The residue to look at first on this target is a glutamate on a strand. The binder's longest loop runs alongside it, bonding to its backbone while keeping an acidic side chain of its own close by. The target is a bacterial molybdopterin adenylyltransferase, an enzyme of molybdenum cofactor synthesis, and the chain used here may be only one domain of it. The binder is a nanobody. Every structure and outcome below is a model's prediction; none has been measured at the bench.

Target sequence: MNSYKLAIVTVSDRSSRGERDDLSGPEIRRWAENNSLSVVREIIVPDEREIIKKTLIELCDEKIDLILTTGGTGFAPRDQTPEATKDVIEREAPGFAEAMRMKSLEITPHAMLSRAISGIRGKSLIINLPGSPKGVRENLQFIEKAIPHALSLLNNEVTDCGGK

Starting nanobody: QVQLQESGGGSVQAGGSLKLSCAASGRTSSIFAMGWFRQAPGQDREFVATIIGESYTMYADSVKGRFTISRDNAKNTGYLQMNSLKPEDTAVYYCAAYDRDRRGNRNVYQYWGQGTQVTVSS

The two are predicted to dock like this:
């Protein structure tokens, strides 16, 4: 069985300047290794809508199955990851972002402040994750069980998702 | 593999200008960003400026309006034009670069030059 391909996109001005190590990207990589996903790209970009957009489009054009972003989903003035993601997706797939917010609300009301989205471009699934390593770990745990089936549906590898 | 070599450092009076160059060699087509850092004696290395892709630039607040970063992809060379220099700008200046894919590295800048001294006299 071939592994689905994963790209990790860290959105951070400070990390893109080299002023701060990216600790959230490695959390996603660890999760991917435990979930039989092949990490084929790891990219750090600044909190710039056009750079995020071009990066996501490039990854989708490379036929990467799953694209996970971390950072830029809150209320800070430069937080634009959801807007860049909206620019890129062709079909909304809001269940992932909804599940993450719903499960996070059981832990903290601050989950209301997440502007994360999820959607599809071509056969690529794009999901926005929080910027912190803890947020990344928790939110991936909330959604991980649905990811393999979602990717198999997008790649026409199953005939029916009902009851199975 | 990318190698970086700085040039253009030296001594100048306050208010003067210098232009640093950073020549890249090796597998240069993979370079996504080039940046400049500096380190004064007894201080941590600090960010100065970066240019990402063709034209997106970021500057430390302490140098905005005085320094300009650019790159010439045909020559595989980055530049830092430093105007209105102050004694506080005295430091070793390092060129740095990174690929689009950091391949697991936590710090984005993968390649570093040896540094060039800039000294600004009162």
């Amino acid at each position: 069985m071939n592994s689905y391909k994963l790209a990790i996109v860290t959105v951070s001005d400070r990390s893109s300047r080299g002023e701060r190590d990216d600790l959230s990207g490695p959390e996603i990589r660890r999760w991917a290794e435990n979930n039989s996903l092949s990490v084929v790209r790891e990219i750090i970009v600044p909190d710039e809508r056009e750079i995020i957009k071009k990066t996501l489009i490039e990854l989708c054009d490379e036929k990467i199955d799953l694209i996970l972003t971390t950072g830029g989903t809150g209320f800070a003035p430069r937080d634009q990851t959801p807007e860049a993601t909206k620019d890129v997706i062709e079909r909304e797939a809001p269940g992932f972002a909804e599940a993450m917010r719903m499960k996070s609300l059981e832990i903290t009301p601050h989950a209301m402040l997440s502007r994360a989205i999820s959607g599809i471009r071509g056969k690529s699934l794009i999901i926005n994750l929080p910027g912190s390593p803890k947020g990344v770990r928790e939110n991936l745990q909330f959604i991980e069980k649905a990811i393999p089936h979602a990717l198999s549906l997008l790649n026409n590898e199953v005939t029916d998702c009902g009851g199975k | 593999q990318v190698q970086l070599q700085e040039s253009g450092g030296g001594s100048v009076q306050a208010g003067g200008s210098l232009k640093l160059s950073c020549a890249a060699s090796g597998r240069t087509s993979s370079i996504f960003a080039m940046g400049w850092f500096r380190q004064a004696p007894g201080q941590d290395r600090e960010f100065v400026a970066t240019i990402i892709g063709e034209s997106y630039t970021m500057y430390a607040d302490s140098v905005k309006g005085r320094f300009t970063i650019s790159r010439d992809n045909a020559k595989n060379t980055g530049y830092l034009q430093m105007n209105s220099l102050k004694p506080e700008d005295t430091a070793v200046y390092y060129c740095a670069a990174y690929d689009r894919d950091r391949r697991g590295n936590r710090n984005v800048y993968q390649y570093w030059g040896q540094g060039t001294q800039v000294t600004v006299s009162s």

Residues are numbered sequentially along each chain, so the nanobody numbers don't follow an antibody scheme.

That glutamate is the target's Glu42. In the starting design it meets three residues of the binder's CDR3 loop: Asp101, Arg102 and Gly104. Around it, the target offers greasy strand residues (Ile43, Ile44, Val45), a proline (Pro46), and a charged helix and loop running from Asp13 to Asp22. The binder's CDR2 covers Pro46 and Arg17, and its framework Phe47 also rests on Arg17.

Each step below changes the current lead, meaning the best design so far.

**Step 1: Gly104Gln**

The mutation is Gly104Gln, in CDR3. Predicted affinity is essentially unchanged, so the current lead stays as it is. Gly104 makes a backbone hydrogen bond to the target's Glu42, and Gln104 has no lasting contact with the target. At the same time, the binder's Asp101 is no longer close to the like charge of Glu42. Losing a bond and easing a repulsion may roughly cancel.

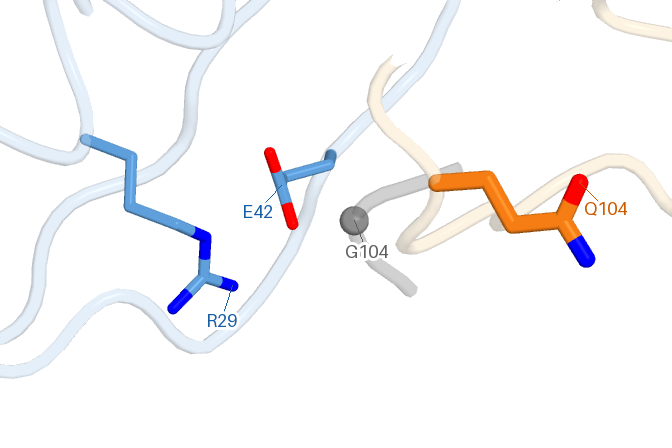
Gly104Gln in close-up, with the old side chain in gray, the new one in orange, and the target's Arg29 and Glu42 in blue. Each close-up shows one of several predicted models, with close polar atoms joined by dashes; some don't hold up in repeat predictions, and the text doesn't count them.

**Step 2: Ile52Val**

The mutation is Ile52Val, in CDR2. The variant is predicted to bind much more weakly, and the current lead stays. Ile52 packs against the target's Pro46. With valine there, the model can't settle on a placement it trusts. Valine is slightly smaller and just as greasy, so it may fill the space by Pro46 less well, but the contacts alone don't explain so large a drop.

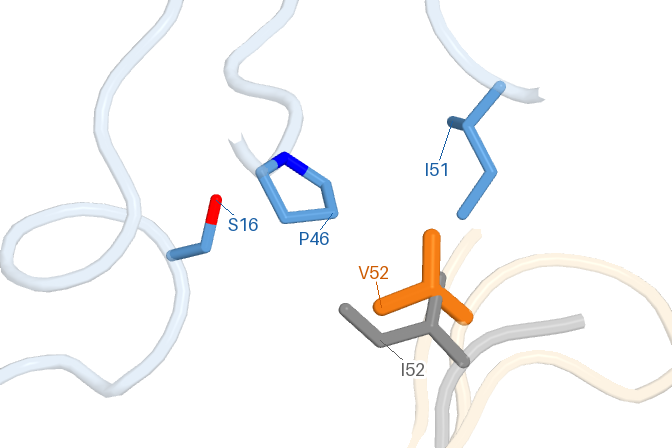
Ile52Val in close-up, with the target's Ser16, Pro46 and Ile51.

**Step 3: Phe32Tyr and Arg100Glu**

Two mutations come together: Phe32Tyr in CDR1 and Arg100Glu in CDR3. The pair is expected to be a much stronger binder, and it becomes the current lead. Arg100 packs on the target's Ile43, hydrogen-bonds to Thr55 and forms a salt bridge with Glu58. Glu100 keeps the Ile43 packing but pairs with the target's Arg41 instead, and now sits near the like charge of Glu58. Tyr32 makes only light contact with Ile44, Val45 and Ile51, where Phe32 just grazes Ile44. The binder's Asn107 also gains packing on Gly18. An acid suits Arg41 by charge, but one salt bridge has replaced another, so the contacts don't fully account for the gain or divide it between the two mutations.

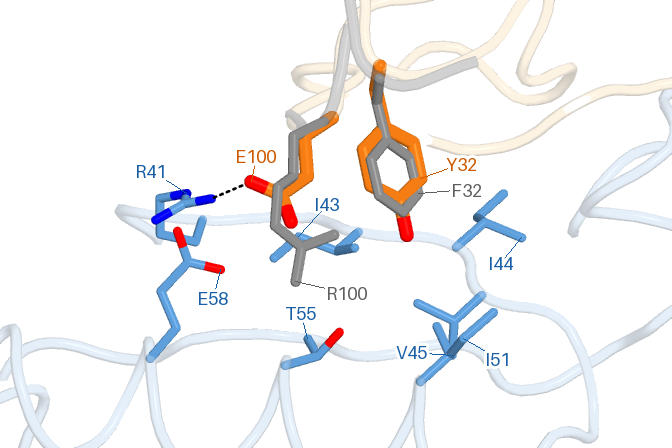
Arg100Glu and Phe32Tyr in close-up, with target residues including Arg41, Ile43, Ile44 and Glu58.

**Step 4: Tyr59Trp, Arg102His and Tyr109Leu**

This step combines Tyr59Trp in CDR2 with Arg102His and Tyr109Leu in CDR3. Predicted affinity falls sharply, and the current lead is kept. In the lead, Tyr59 only grazes the target's Arg17. Arg102 forms salt bridges with Asp22 and Glu42, packs on both and on Ile44, and pairs backbone to backbone with Glu42. Tyr109 packs on Arg17 and Gly18. The variant has no reliable predicted pose. Leucine lacks the aromatic ring that tyrosine lays on Arg17, which may contribute, but three mutations made at once can't be told apart.

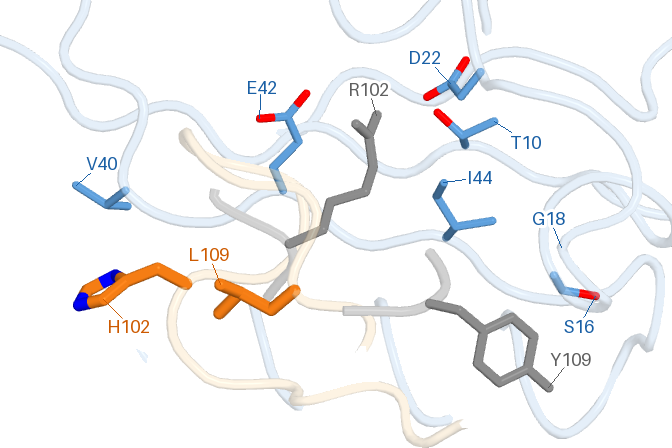
Arg102His and Tyr109Leu laid onto the earlier design's pose, with target residues including Ser16, Gly18, Asp22 and Glu42.

**Step 5: Tyr56Leu, Tyr98Trp and Glu100Tyr**

The mutations are Tyr56Leu in CDR2, and Tyr98Trp and Glu100Tyr in CDR3. Together they are predicted to bind far worse, so the current lead carries on. Tyr56 packs on the target's Pro46, Glu48 and Ile51 and hydrogen-bonds to Glu48 and Arg78. Tyr98 hydrogen-bonds to the backbone of Ser16, and Glu100 holds its salt bridge with Arg41. None of this can be traced in the variant, whose placement is uncertain. A leucine side chain can't hydrogen-bond, which probably hurts at position 56, though the other two mutations may matter as much.

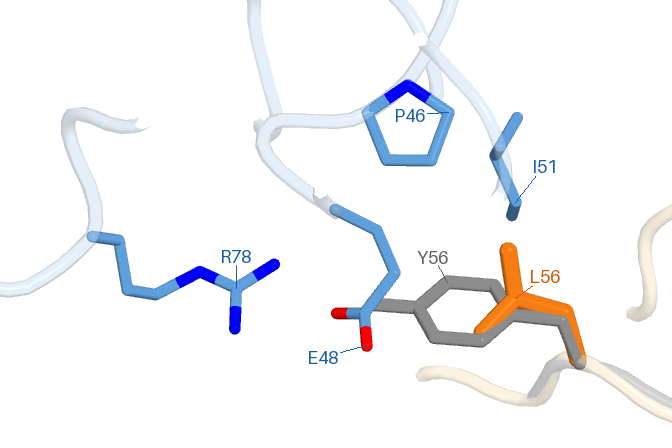
Tyr56Leu laid onto the earlier design's pose, with the target's Pro46, Glu48, Ile51 and Arg78.

**Step 6: Tyr56Lys**

Here Tyr56Lys stands alone. It is expected to be a much weaker binder, and the current lead is unchanged. The contacts at stake are the same: packing on the target's Pro46, Glu48 and Ile51, and hydrogen bonds to Glu48 and Arg78. Again the model finds no convincing pose. Lysine could in principle pair with Glu48, but it has no aromatic ring for Pro46 and brings a positive charge near Arg78, which is the likely problem. Because nothing else changes, this result does belong to position 56.

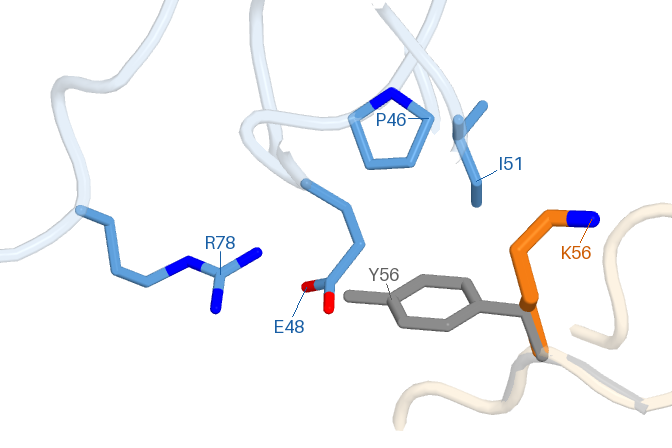
Tyr56Lys laid onto the earlier design's pose, with the target's Pro46, Glu48, Ile51 and Arg78.

**Step 7: Glu100Tyr and Arg103His**

Both mutations, Glu100Tyr and Arg103His, are in CDR3. Predicted affinity is much lower, and the current lead stays. This time there is a pose to read. Tyr100 packs on the target's Arg41 but has no salt bridge with it. Position 103 only grazes Glu42 before and after. Nearby, the binder's Tyr98 moves its hydrogen bond from the backbone of Ser16 to that of Ile44, and Asn107 loses its contacts with Gly18 and Asp21. The missing negative charge beside Arg41 is a plausible cause, though Arg103His can't be ruled out.

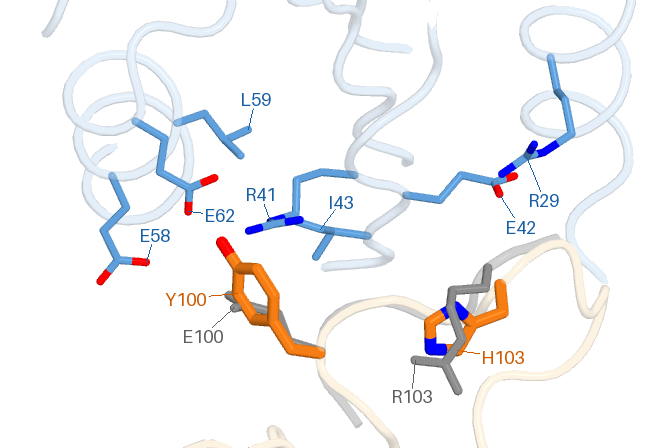
Glu100Tyr and Arg103His in close-up, with target residues including Arg41, Glu42, Ile43 and Glu58.

**Step 8: Arg103Trp and Tyr109Gln**

Arg103Trp and Tyr109Gln, again in CDR3, are tried together. The pair is predicted to bind far more weakly, leaving the current lead in place. Arg103 does little at the interface, merely grazing the target's Glu42, while Tyr109 packs on Arg17 and Gly18. The variant's pose can't be trusted. Glutamine, like the leucine of step 4, has no aromatic ring to offer Arg17. That may be the cost, but a bulky tryptophan at 103 could also be to blame.

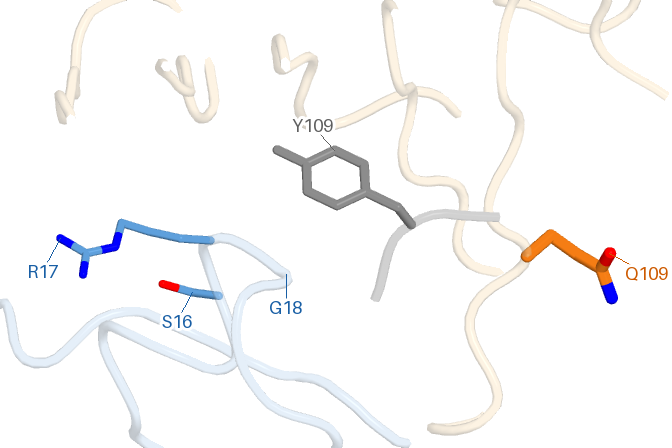
Tyr109Gln laid onto the earlier design's pose, with the target's Ser16, Arg17 and Gly18.

**Step 9: Arg102Met**

The single mutation is Arg102Met, in CDR3. Predicted affinity rises, and this design becomes the current lead. Arg102 has salt bridges to the target's Asp22 and Glu42; Met102 gives up both. It keeps the backbone pairing with Glu42 and the packing on Glu42 and Ile44. Elsewhere, the binder's Tyr32 now packs on Ile43 and Val45, and Phe37 on Arg17, while Tyr98 loses its hydrogen bond to the Ser16 backbone. Glu100 stops packing on Ile43 and is no longer close to Glu58. A greasy, uncharged side chain probably suits Ile44 well enough to outweigh the lost charges.

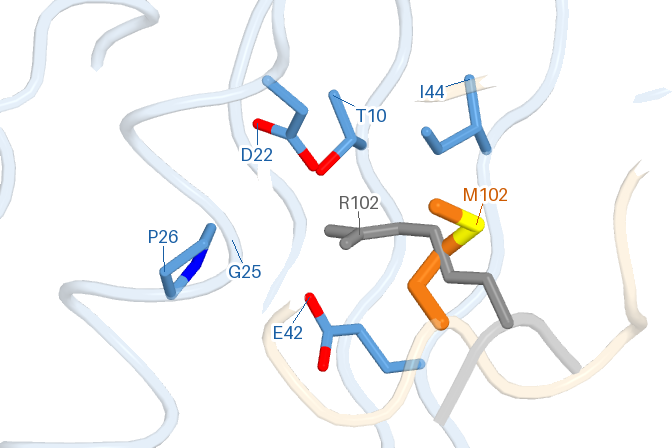
Arg102Met in close-up, with target residues including Asp22, Pro26, Glu42 and Ile44.

**Step 10: Met58Glu and Met102Tyr**

Met58Glu in CDR2 is paired with Met102Tyr in CDR3. The variant is expected to be a much weaker binder, and the current lead holds. Met58 packs on the target's Asp13 and Arg17; Met102 packs on Glu42 and Ile44 and pairs with the Glu42 backbone. No dependable pose emerges. Glu58 would bring a negative charge towards Asp13, a likely repulsion, but the share due to Tyr102 is unknown.

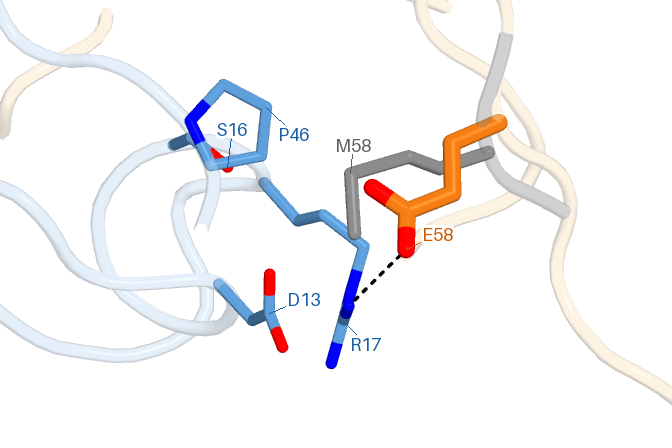
Met58Glu in close-up, with the target's Asp13, Ser16, Arg17 and Pro46.

**Step 11: Arg103Ile, Gly104Lys and Val108Ile**

Three CDR3 mutations arrive together: Arg103Ile, Gly104Lys and Val108Ile. Predicted affinity drops steeply, so the current lead is retained. In the lead, Arg103 and Gly104 each make a backbone hydrogen bond to the target's Glu42, and Val108 packs on Ser15, Asp21 and Ile44. The model has no confidence in where the variant sits. Nothing in the contacts singles out one of the three.

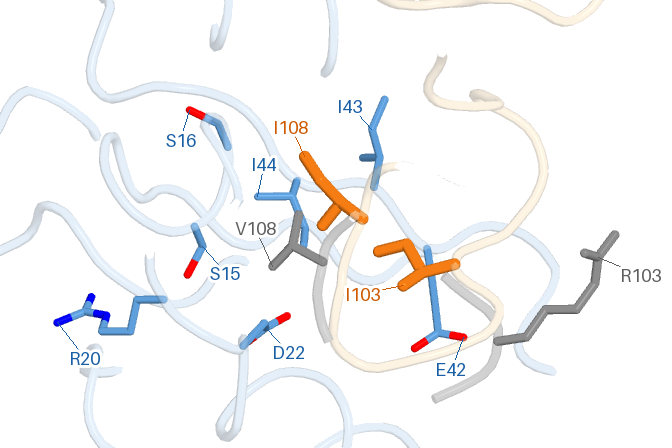
Val108Ile and Arg103Ile in close-up, with target residues including Ser15, Asp22, Glu42 and Ile44.

**Step 12: Asp101Glu**

Asp101Glu is the only mutation. It is predicted to bind much worse, and the current lead stays. Asp101 forms a salt bridge with the target's Arg29, packs on Arg41 and hydrogen-bonds to the backbone of Glu42, despite the like charge of that residue. With glutamate, the predicted placement falls apart. The charge is the same and only the length differs, so this spot probably has room for the short acid alone.

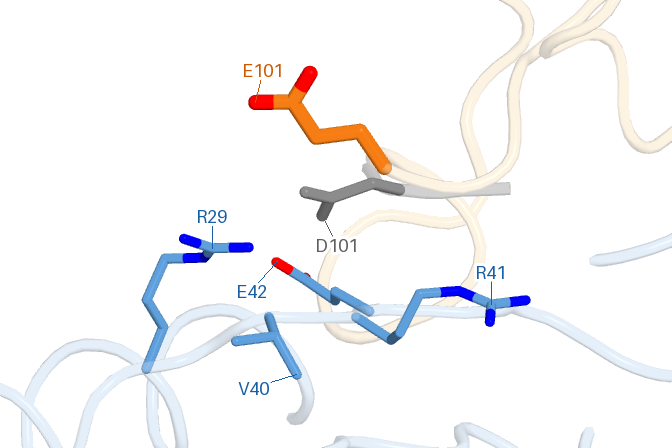
Asp101Glu laid onto the earlier design's pose, with the target's Arg29, Val40, Arg41 and Glu42.

**Step 13: Asp101Glu and Val108Ile**

Asp101Glu returns, now with Val108Ile. Predicted affinity is again far lower, and the current lead remains. The contacts at risk are those of Asp101 with the target's Arg29, Arg41 and Glu42, and those of Val108 with Ser15, Asp21 and Ile44. The pose is once more unreliable. Asp101Glu does this much damage alone, so the step shows only that Val108Ile doesn't rescue it.

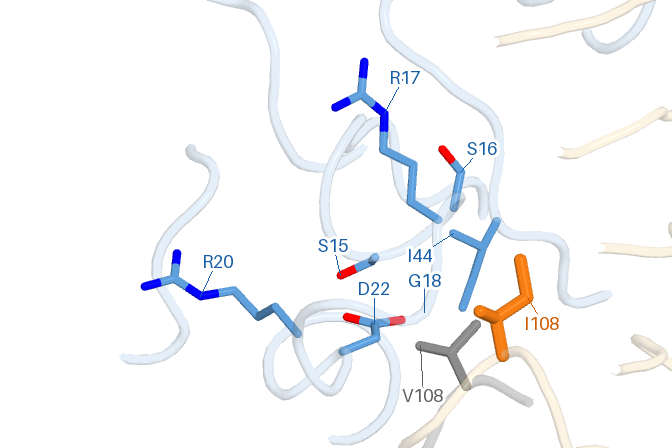
Val108Ile in close-up, with target residues including Ser15, Arg17, Asp22 and Ile44.

**Step 14: Glu100Asp, Arg103Gln and Gly104Ala**

The mutations are Glu100Asp, Arg103Gln and Gly104Ala, all in CDR3. The trio is predicted to bind far more weakly, and the current lead is kept. The binder now sits differently on the target. Asp100 leaves Arg41, packs on Lys134 and forms a salt bridge with Arg137, while Gln103 and Ala104 lose the backbone hydrogen bonds to Glu42. Asp100 still finds a positive partner, so the loss more likely reflects the move away from the original site. Which mutation causes that move is unclear.

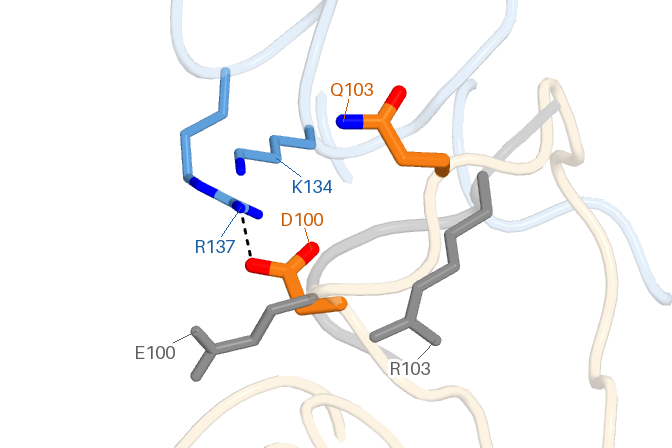
Glu100Asp and Arg103Gln, with the old binder laid onto the new pose, and the target's Lys134 and Arg137.

**Step 15: Tyr59Phe, Glu100Asp and Asn107Thr**

Tyr59Phe in CDR2 joins Glu100Asp and Asn107Thr in CDR3. The combination is expected to be a stronger binder and becomes the current lead. Phe59 makes a backbone hydrogen bond to the target's Arg17, which Tyr59 only grazes. Asp100 trades the salt bridge with Arg41 for a backbone hydrogen bond to it. Thr107, like Asn107, just brushes Asp21. The binder's Tyr56 gains a hydrogen bond to Arg78, and Val108 loses its packing on Asp21. Asp100 still keeps a negative charge near Arg41, which may help, but the credit can't be divided among the three.

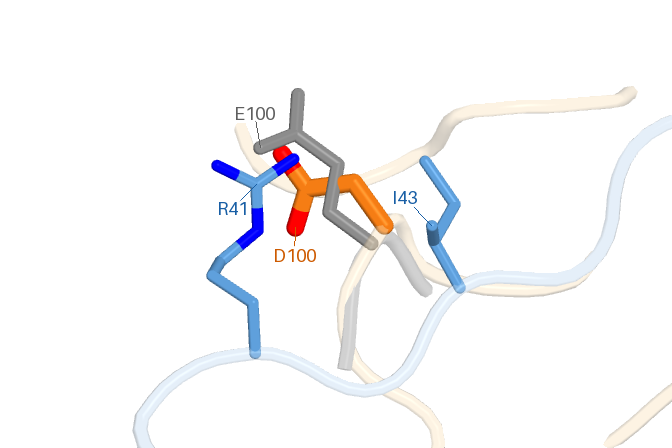
Glu100Asp in close-up, with the target's Arg41 and Ile43.

**Step 16: Asp100Asn, Arg106Tyr and Tyr109Phe**

Three CDR3 mutations are made: Asp100Asn, Arg106Tyr and Tyr109Phe. Predicted affinity falls a long way, and the current lead stands. Asn100 only skims the target's Arg41, Glu42 and Ile43, without the backbone hydrogen bond. Tyr106 keeps the packing on Asp21 and Leu23 and the backbone pairing with Asp22, and adds Pro26. Phe109 still packs on Arg17 and Gly18 but loses the hydrogen bond to the Ser16 backbone, as expected without a hydroxyl. The binder's Phe37 also comes away from Arg17 and Gly18. The losses at 100 and 109 are the likelier causes, though they can't be separated.

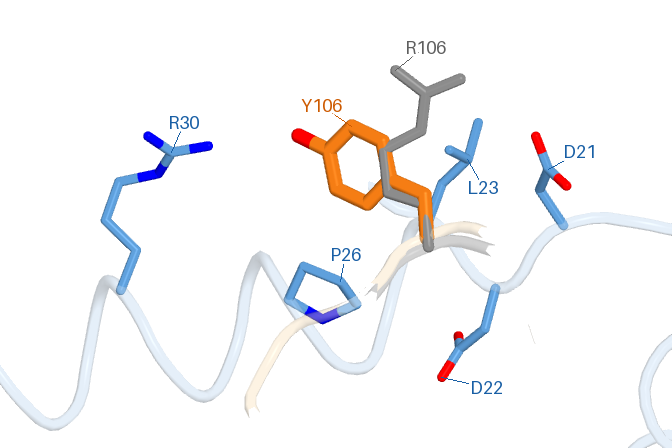
Arg106Tyr in close-up, with target residues including Asp21, Asp22, Leu23 and Pro26.

**Step 17: Tyr32Phe and Ile52Asn**

The last pair is Tyr32Phe in CDR1 and Ile52Asn in CDR2. It is predicted to bind far worse, so the current lead is final. Tyr32 packs on the target's Ile43 and Val45, and Ile52 on Pro46. The variant has no pose worth trusting. A polar asparagine is a poor match for Pro46, which probably matters; the part played by Phe32 stays open.

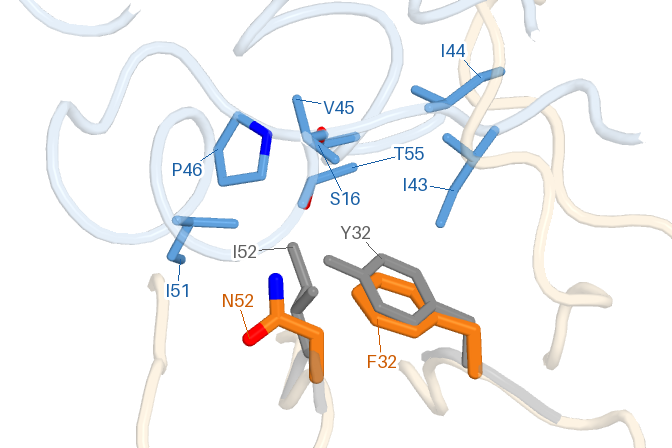
Tyr32Phe and Ile52Asn laid onto the earlier design's pose, with target residues including Ile43, Val45, Pro46 and Ile51.

**The final design**

The best design is the one from step 15. It differs from the start by Phe32Tyr, Tyr59Phe, Arg100Asp, Arg102Met and Asn107Thr, and its predicted affinity is much higher than that of the start.

Final nanobody: QVQLQESGGGSVQAGGSLKLSCAASGRTSSIYAMGWFRQAPGQDREFVATIIGESYTMFADSVKGRFTISRDNAKNTGYLQMNSLKPEDTAVYYCAAYDDDMRGNRTVYQYWGQGTQVTVSS

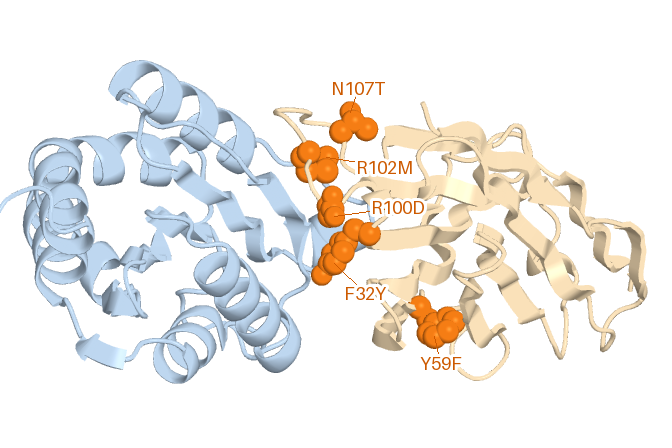
The whole final complex, with the target in pale blue, the binder in pale orange, and the side chains that differ from the start as orange spheres.

**What this target wants from a binder**

The predictions favor a CDR3 that runs along the target's Glu42 and bonds to it largely through the backbone. Position 101 needs aspartate: it reaches Arg29 and the Glu42 backbone, and glutamate fails even alone. Position 102 prefers methionine over arginine, next to Ile44. At 100, an acid near Arg41 appears in every improved design, while tyrosine and asparagine appear only in failures, always alongside other mutations. Gly104 tolerates glutamine alone, but that brings no gain.

In CDR2, keep Tyr56, whose ring and hydrogen bonds serve Pro46, Glu48 and Arg78; lysine alone is enough to lose the pose. Keep Ile52 against Pro46, since even valine fails. Met58 is best left greasy, with the caution that glutamate was tried only in company.

Tyr109 looks valuable for both its ring on Arg17 and its hydrogen bond to the Ser16 backbone. Leucine, glutamine and phenylalanine all coincide with large losses there, though never alone. What to avoid, then, is resizing the side chains at 52 and 101, and putting a lysine at 56.